Q: An asparagine on one strand of the target, an S-protein homolog from rosids, lies against the first heavy-chain loop of this antibody Fv.

The target is: MTTRSLWFLTMFLLVLSRCEGWMFPKTQTVNVTNVLGLDLTVHCKSKDDDLGVKLLHHNGYFTFRFKPNFVDNTLFYCSFAWKNNFHWFDIYSVQRDDDKCDDNYCSWIVQPLGPCMWNKDKKIFNDCFPWNKA

The starting antibody is: VH: QVQLQQPGTDLVKPGASVKLSCKASGYTFTDYSIHWVKQRPGQGLEWIGNIFPHNGKSNQNEKFKNKATLTVDKSSSTAYMHLSSLTSEDSAVYYCAIITGDSDYWGQGTTLTVSS VL: DIVMTQSQKFMSTSVGDRVSVTCKASQNIEEAVAWYQQKPGQSPKALIYSADSRHSGVPDRFTGSGSGTDFTLTISDVQSEDLTEYFCEQVYIITTTFGGGTKLEIK

Here is the predicted structure of the unmutated complex.
């Protein structure tokens, strides 16, 4: 095996390793924590799944796991209700979140203006999003 | 019954470090975040940060980001706050607290004295 | 940072009176305010969350009100044990802040 052939084989294997993540996706975990100081009702769904209604007391949380589908662009969308507030948010979107989660663990806190994701590089919940528009 | 147990006092020298503890009992430790609050004598309340025991992630007041480090030990149901490079301005009562929906529970506070 | 201002550090009142403690936020925080009571030598105790909701076991004489930037804790029929210190707290963002405190004293 020549030095050039080894280099091409190495580059080919690196490309295949990258593509393997798209064909055989790793399980993602999404964690949602209520920091509103009052009860929060959350109802999450995807194309294929209804995760049911969750009542979260202050600092309460729920967690769910799935394998994303990059062909169908896996999407989990949720309603969030507290007191006189009702909002929608896409808690997981393959296009937005594919490389943002910390070791396949996507952590969110729910604040009044919108949820914030854990920033794995800065080690703080500062990746904040507005609620979806109705 | 929910309890948060803190040592009553700790006396340390300037420049040292200390690890303050908050032992929880009477509830599922991972259900609620633990908040830390500072109160200097004759002064108001200052939020230091919180930690979520279920995932070990925390938020901190930027004023304390180089002063305080928050950790938990799930096996002992204990939260810790490490304070470094102590000065006289760190002399205060330090509380841990949880909020469980419509109730709150506070430790008795640890009085930290930083003195030569 | 969101600054919470309690402009009156001390207020005088009498047992049986109605007194209002005020708190002003440096920006619109909707209803994301909590109120605490602290007696000398004791830990704080939560009274009000979400501007107007009482914590469990808090007497009906404590009421919270306000929205946006201006918030009020009202104590009706003041009792002798109510003559202590009160703090507001913004909980709008995770980096919460307290007001400077208001101490109720006997007139």
């Amino acid at each position: 095996m020549t030095t050039r052939s080894l280099w091409f084989l190495t580059m080919f294997l690196l490309v295949l390793s990258r593509c393997e993540g798209w064909m055989f996706p790793k399980t993602q975990t999404v964690n949602v924590t209520n920091v509103l100081g009052l009860d929060l009702t959350v109802h999450c769904k995807s194309k294929d799944d209804d995760l049911g209604v969750k009542l979260l007391h202050h600092n309460g949380y729920f967690t769910f796991r799935f394998k994303p589908n990059f062909v169908d662009n896996t999407l989990f969308y949720c309603s969030f209700a507290w007191k006189n507030n009702f909002h929608w948010f896409d808690i997981y979107s393959v296009q937005r979140d594919d490389d943002k989660c910390d070791d396949n663990y996507c952590s969110w806190i729910v604040q009044p203006l919108g949820p914030c994701m854990w920033n794995k590089d800065k080690k703080i919940f500062n990746d904040c999003f507005p609620w979806n528009k109705a | 019954q929910v309890q948060l147990q803190q040592p009553g006092t700790d006396l340390v020298k300037p420049g040292a470090s200390v690890k303050l503890s908050c032992k929880a009992s009477g509830y599922t430790f991972t259900d609620y975040s633990i908040h830390w609050v500072k109160q200097r004598p004759g002064q108001g309340l200052e939020w230091i940060g919180n930690i979520f025991p279920h995932n070990g992630k925390s938020n901190q007041n930027e004023k304390f980001k180089n002063k305080a480090t928050l950790t938990v030990d799930k096996s002992s149901s204990t939260a810790y706050m490490h304070l470094s490079s102590l000065t006289s301005e760190d002399s205060a009562v330090y509380y841990c607290a949880i909020i469980t929906g419509d109730s709150d529970y506070w430790g008795q506070g640890t009085t930290l004295t930083v003195s030569s | 940072d969101i600054v919470m201002t309690q402009s009156q550090k001390f207020m005088s009142t009498s047992v049986g009176d109605r007194v209002s403690v005020t708190c002003k936020a440096s920006q619109n925080i909707e209803e994301a305010v909590a109120w605490y009571q602290q007696k000398p030598g004791q830990s704080p105790k939560a009274l009000i969350y979400s501007a107007d909701s009482r914590h469990s076991g808090v007497p009906d004489r404590f009421t919270g009100s306000g929205s946006g930037t201006d918030f009020t804790l009202t104590i009706s029929d003041v009792q002798s044990e109510d003559l202590t210190e009160y703090f507001c707290e913004q909980v709008y963002i995770i980096t919460t802040t307290f007001g400077g405190g208001t101490k109720l004293e006997i007139k």

With each chain numbered sequentially, how do they meet?

A: That asparagine, target N59, touches heavy-chain Y32 and S33. CDR-H2 covers strand residues including target T33, Y61 and I109, while the light chain reaches target loops at L38, K83 and P112. All structures and binding effects here are computed, not measured, and may be mistaken.

Q: What is the expected effect of heavy-chain N59→R?

A: It is expected to diminish binding greatly. This CDR-H2 asparagine only grazes target F125, and with arginine the antibody has no reliably predicted placement. The extra length or charge may be hard to accommodate, but so faint a contact explains little.

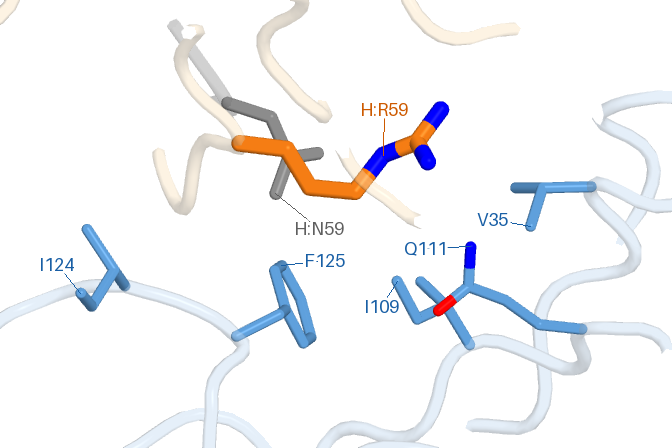
Heavy-chain N59→R near target I109 and F125, with the old side chain gray, the new one orange and target residues blue. The close-ups each come from a single predicted structure, whose polar contacts are dashed; the description keeps to bonds found in a majority of the models.

Q: How does heavy-chain Y32→F/S33→Q affect the bound state?

A: The modelled bound state is strongly destabilised. Both original CDR-H1 residues rest against target N59, and the serine hydrogen-bonds to it. The mutant's binding geometry is uncertain. Glutamine may be too long to replace serine, though neither mutation is tested alone.

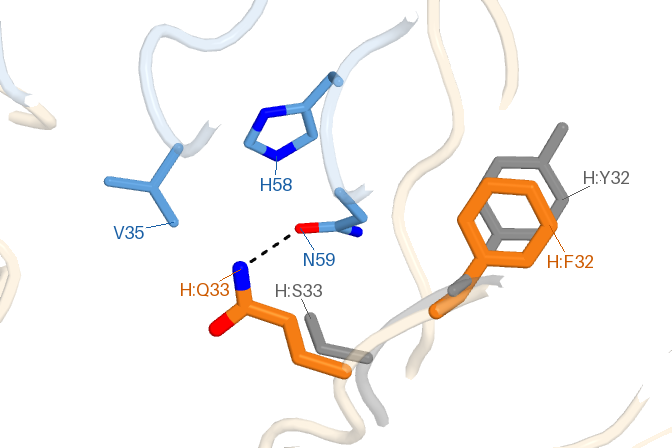
Heavy-chain Y32→F/S33→Q with target V35, H58 and N59.

Q: Imagine changing only heavy-chain H54→S. How does affinity compare?

A: Predicted affinity is lower than the baseline's. The CDR-H2 histidine hydrogen-bonds to target N31 and T33 and leans on target Y61. Serine keeps that last contact but loses both bonds, probably for lack of reach.

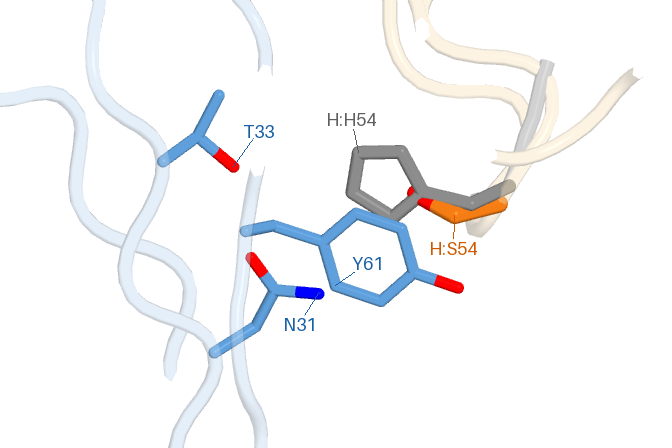
Heavy-chain H54→S with target N31, T33 and Y61.

Q: Is the antibody improved by light-chain Y92→K?

A: It appears not; predicted binding is far worse. In CDR-L3, tyrosine lies against target P112 and L113, whereas the lysine mutant yields no dependable arrangement. A flexible, charged side chain plausibly suits this nonpolar patch less than a flat ring does.

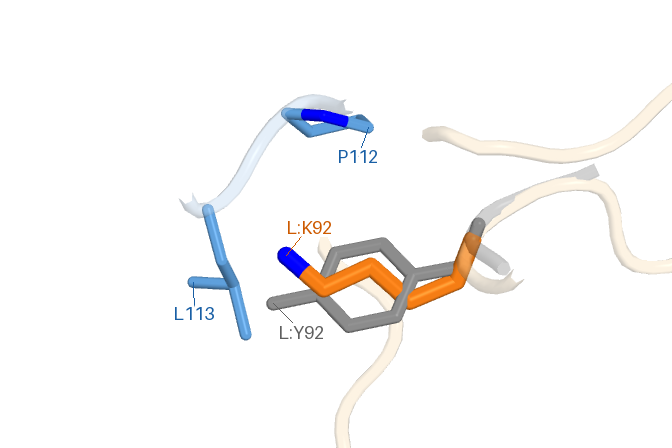
Light-chain Y92→K, laid onto the earlier design's pose, with target P112 and L113.

Q: True or false: heavy-chain T100→Q favors binding.

A: True, by a large predicted margin, and this mutant becomes the baseline. The CDR-H3 threonine has no consistent partner, but the longer glutamine hydrogen-bonds to the backbone of target H58 and touches target N59. Elsewhere, light-chain E30 gains hydrogen bonds to target W82 and N85, while some packing disappears, including light-chain Y49 against target L38. The benefit may therefore involve a wider resettling.

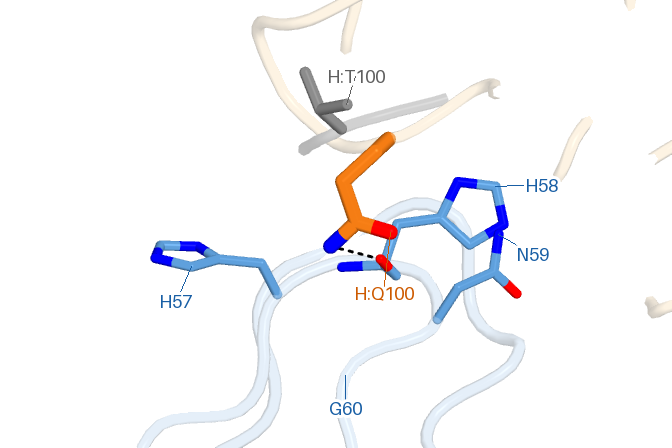
Heavy-chain T100→Q with target H57, H58, N59 and G60.

Q: Tighter or looser after light-chain E31→Y?

A: Much looser, in the prediction. Either CDR-L1 residue touches target K83, but tyrosine lacks the complementary charge. Light-chain E30 also loses its hydrogen bond to target W82, and light-chain V91 its backbone bond to target G37. New contacts from light-chain S50 apparently cannot compensate.

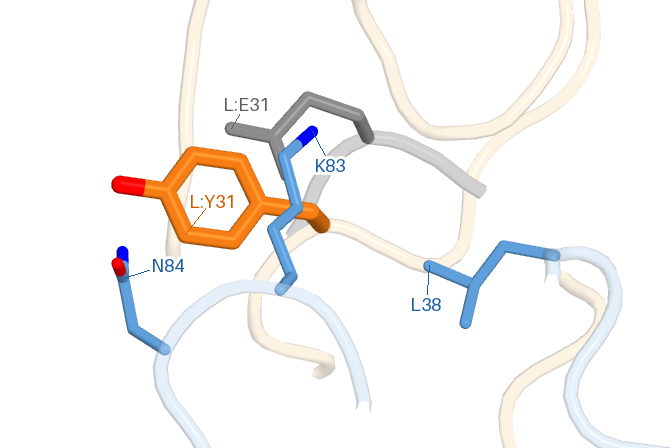
Light-chain E31→Y with target L38, K83 and N84.

Q: What should heavy-chain H35→D with light-chain I93→G do to binding?

A: The pair is expected to enhance it, and both join the baseline. In CDR-H1, histidine's hydrogen bond to target N59 gives way to a faint aspartate contact. In CDR-L3, isoleucine's packing against target P112 is replaced by a backbone-to-backbone hydrogen bond between glycine and target V35. Glycine may let the loop approach more closely, but the credit cannot be assigned to either mutation.

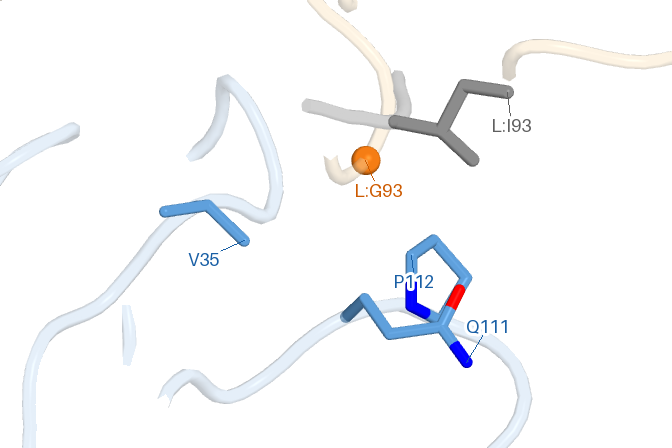
Light-chain I93→G with target V35, Q111 and P112.

Q: What is the impact of light-chain V91→I on the bound state?

A: Its computed stability is essentially unaltered, so valine stays. Both CDR-L3 residues touch target G37 and H58 and bond to that glycine through the backbone, an interaction that needs no extra side-chain carbon.

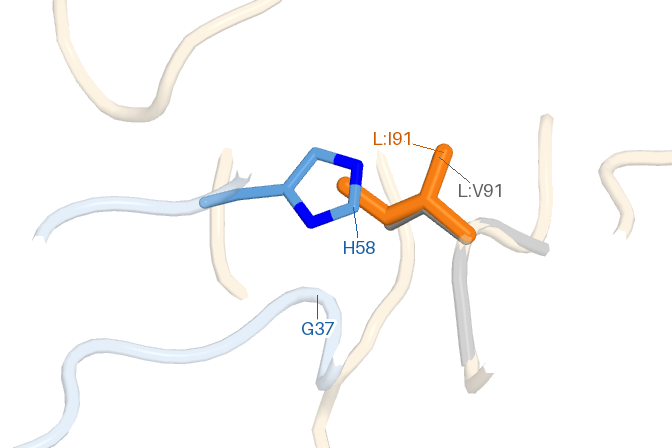
Light-chain V91→I with target G37 and H58.

Q: Suppose the baseline acquires heavy-chain Q100→G and light-chain A32→L. How does affinity compare?

A: It is predicted to be lower. Glycine gives up glutamine's packing against target N59, and heavy-chain I99 loses its backbone bond there. In CDR-L1, alanine fits against target G37 and L38, whereas leucine merely brushes target L36 and P112. Lost reach, added bulk or both could be responsible.

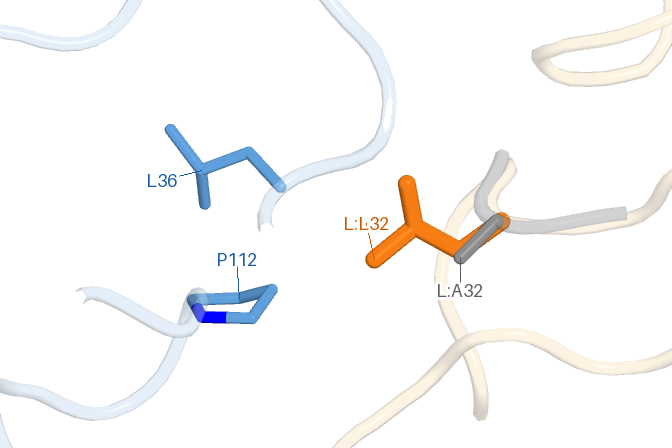
Light-chain A32→L with target L36 and P112, the old binder laid onto the new pose.

Q: Does heavy-chain N55→D improve the antibody?

A: It appears so; predicted binding improves, and the mutation is carried forward. The CDR-H2 asparagine hydrogen-bonds to target N31 and touches target Y105. Aspartate keeps that packing and moves its bond to the tyrosine, which heavy-chain K57 now touches too. A carboxylate is a good acceptor for a tyrosine hydroxyl, which may explain the gain.

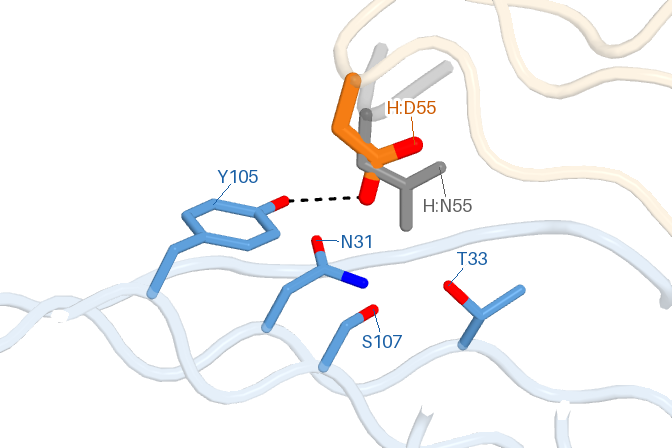
Heavy-chain N55→D with target N31, T33, Y105 and S107.

Q: True or false: heavy-chain N50→L with light-chain G93→K favors binding.

A: False; the pair is predicted to disfavor it strongly. Leucine loses a marginal CDR-H2 contact with target N59. Lysine loses glycine's backbone bond to target V35 and only skims target Q111, while light-chain E30 and A32 also shed contacts. Crowding at CDR-L3 is plausible, but the two mutations cannot be separated.

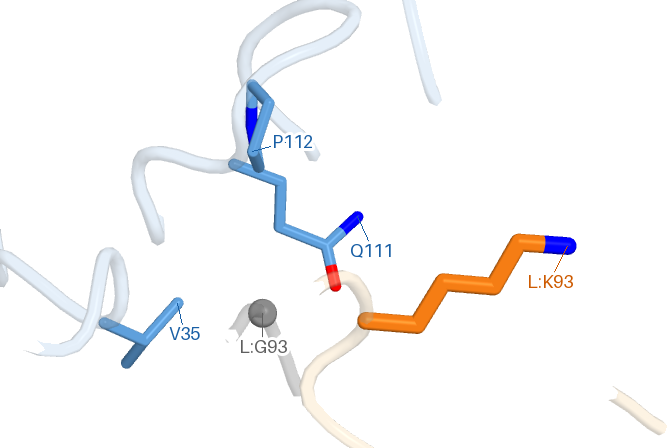
Light-chain G93→K with target V35, Q111 and P112.

Q: Tighter or looser with light-chain I94→V?

A: Neither, really, as modelled, and isoleucine stays. Both branched CDR-L3 residues sit against target I109 and Q111. Valine adds a backbone hydrogen bond to the latter, without evident benefit.

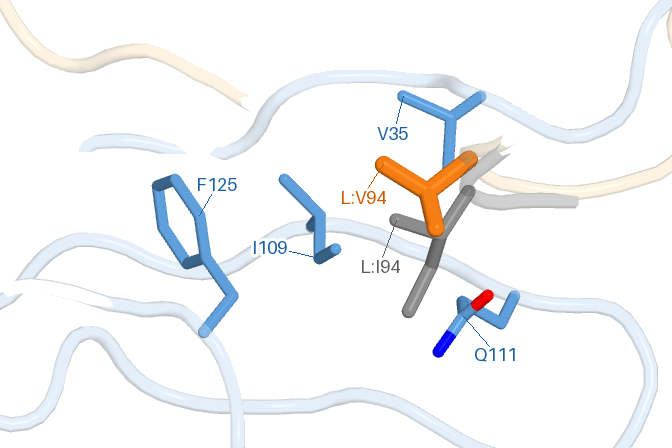
Light-chain I94→V with target V35, I109, Q111 and F125.

Q: What effect is expected from light-chain Y92→F?

A: Practically none on predicted binding, so the baseline holds. Either ring covers target P112. Taken with the earlier lysine mutant, this suggests that the ring matters more than its hydroxyl.

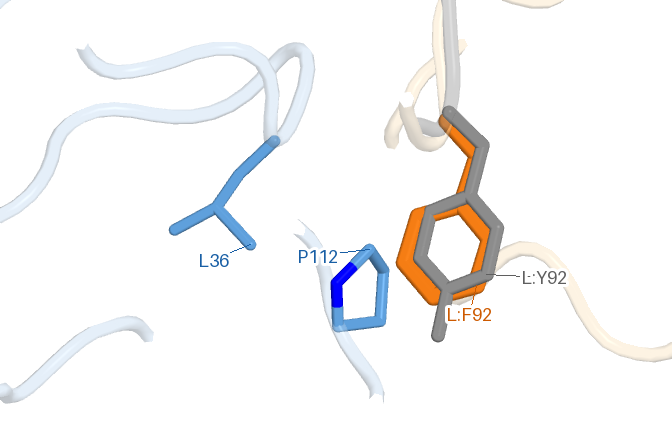
Light-chain Y92→F with target L36 and P112.

Q: How does the bound state respond to heavy-chain N59→S?

A: It is predicted to be about as stable, and asparagine remains. Asparagine grazes target I109 and F125, serine only the latter. This peripheral position seems to tolerate a small neutral residue, unlike the arginine tried in the starting antibody.

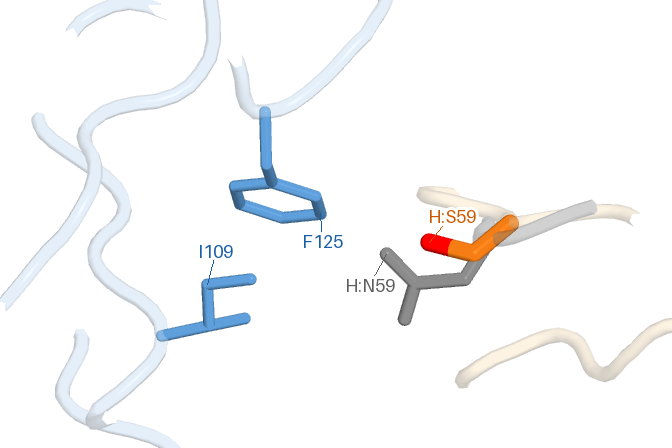
Heavy-chain N59→S with target I109 and F125.

Q: Picture a mutant differing only by heavy-chain G101→R. Where does its affinity stand?

A: Predicted affinity is comparable, so glycine is kept. The CDR-H3 glycine scarcely reaches target H57 and H58, while arginine lies against target H57 and forms a salt bridge with target D39. The contacts do not explain the tie; the cost of desolvating and immobilising arginine may offset them.

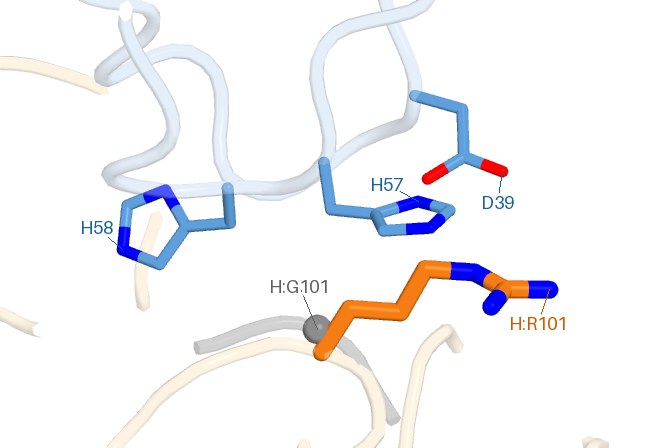
Heavy-chain G101→R with target D39, H57 and H58.

Q: Which design comes out best overall?

A: The one carrying heavy-chain H35→D/N55→D/T100→Q and light-chain I93→G. It is predicted to bind far better than the starting antibody, with a confidently modelled interface.

Its sequence is: VH: QVQLQQPGTDLVKPGASVKLSCKASGYTFTDYSIDWVKQRPGQGLEWIGNIFPHDGKSNQNEKFKNKATLTVDKSSSTAYMHLSSLTSEDSAVYYCAIIQGDSDYWGQGTTLTVSS VL: DIVMTQSQKFMSTSVGDRVSVTCKASQNIEEAVAWYQQKPGQSPKALIYSADSRHSGVPDRFTGSGSGTDFTLTISDVQSEDLTEYFCEQVYGITTTFGGGTKLEIK

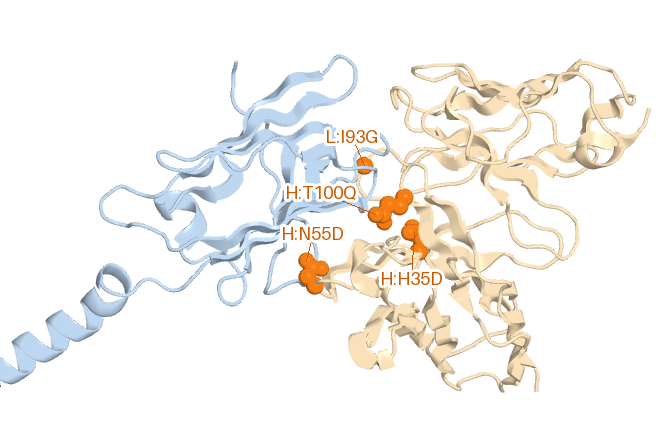
The final complex, with the target pale blue, the antibody pale orange and side chains that differ from the start as orange spheres.

Q: What does this target want from a binder?

A: The predictions favor surrounding target N59, with hydrogen bonds from heavy-chain S33 and the backbone of heavy-chain I99, and packing from heavy-chain F52 and the long, polar Q100. Along the target's strands, they favor heavy-chain H54 reaching target N31 and Y61, and an acceptor, heavy-chain D55, for target Y105.

On the light chain, they favor glutamates at 30 and 31, facing target W82, K83 and N85. Small light-chain A32 and G93 accompany a close fit along target V35 to L38, though that evidence comes from paired mutations. Light-chain 92 suits an aromatic ring against target P112, and light-chain 91 and 94 accept valine or isoleucine.

They argue against arginine at heavy-chain 59, serine at heavy-chain 54, lysine at light-chain 92 and tyrosine at light-chain 31. More tentatively, they disfavor added bulk at heavy-chain 33 and light-chain 32 and 93.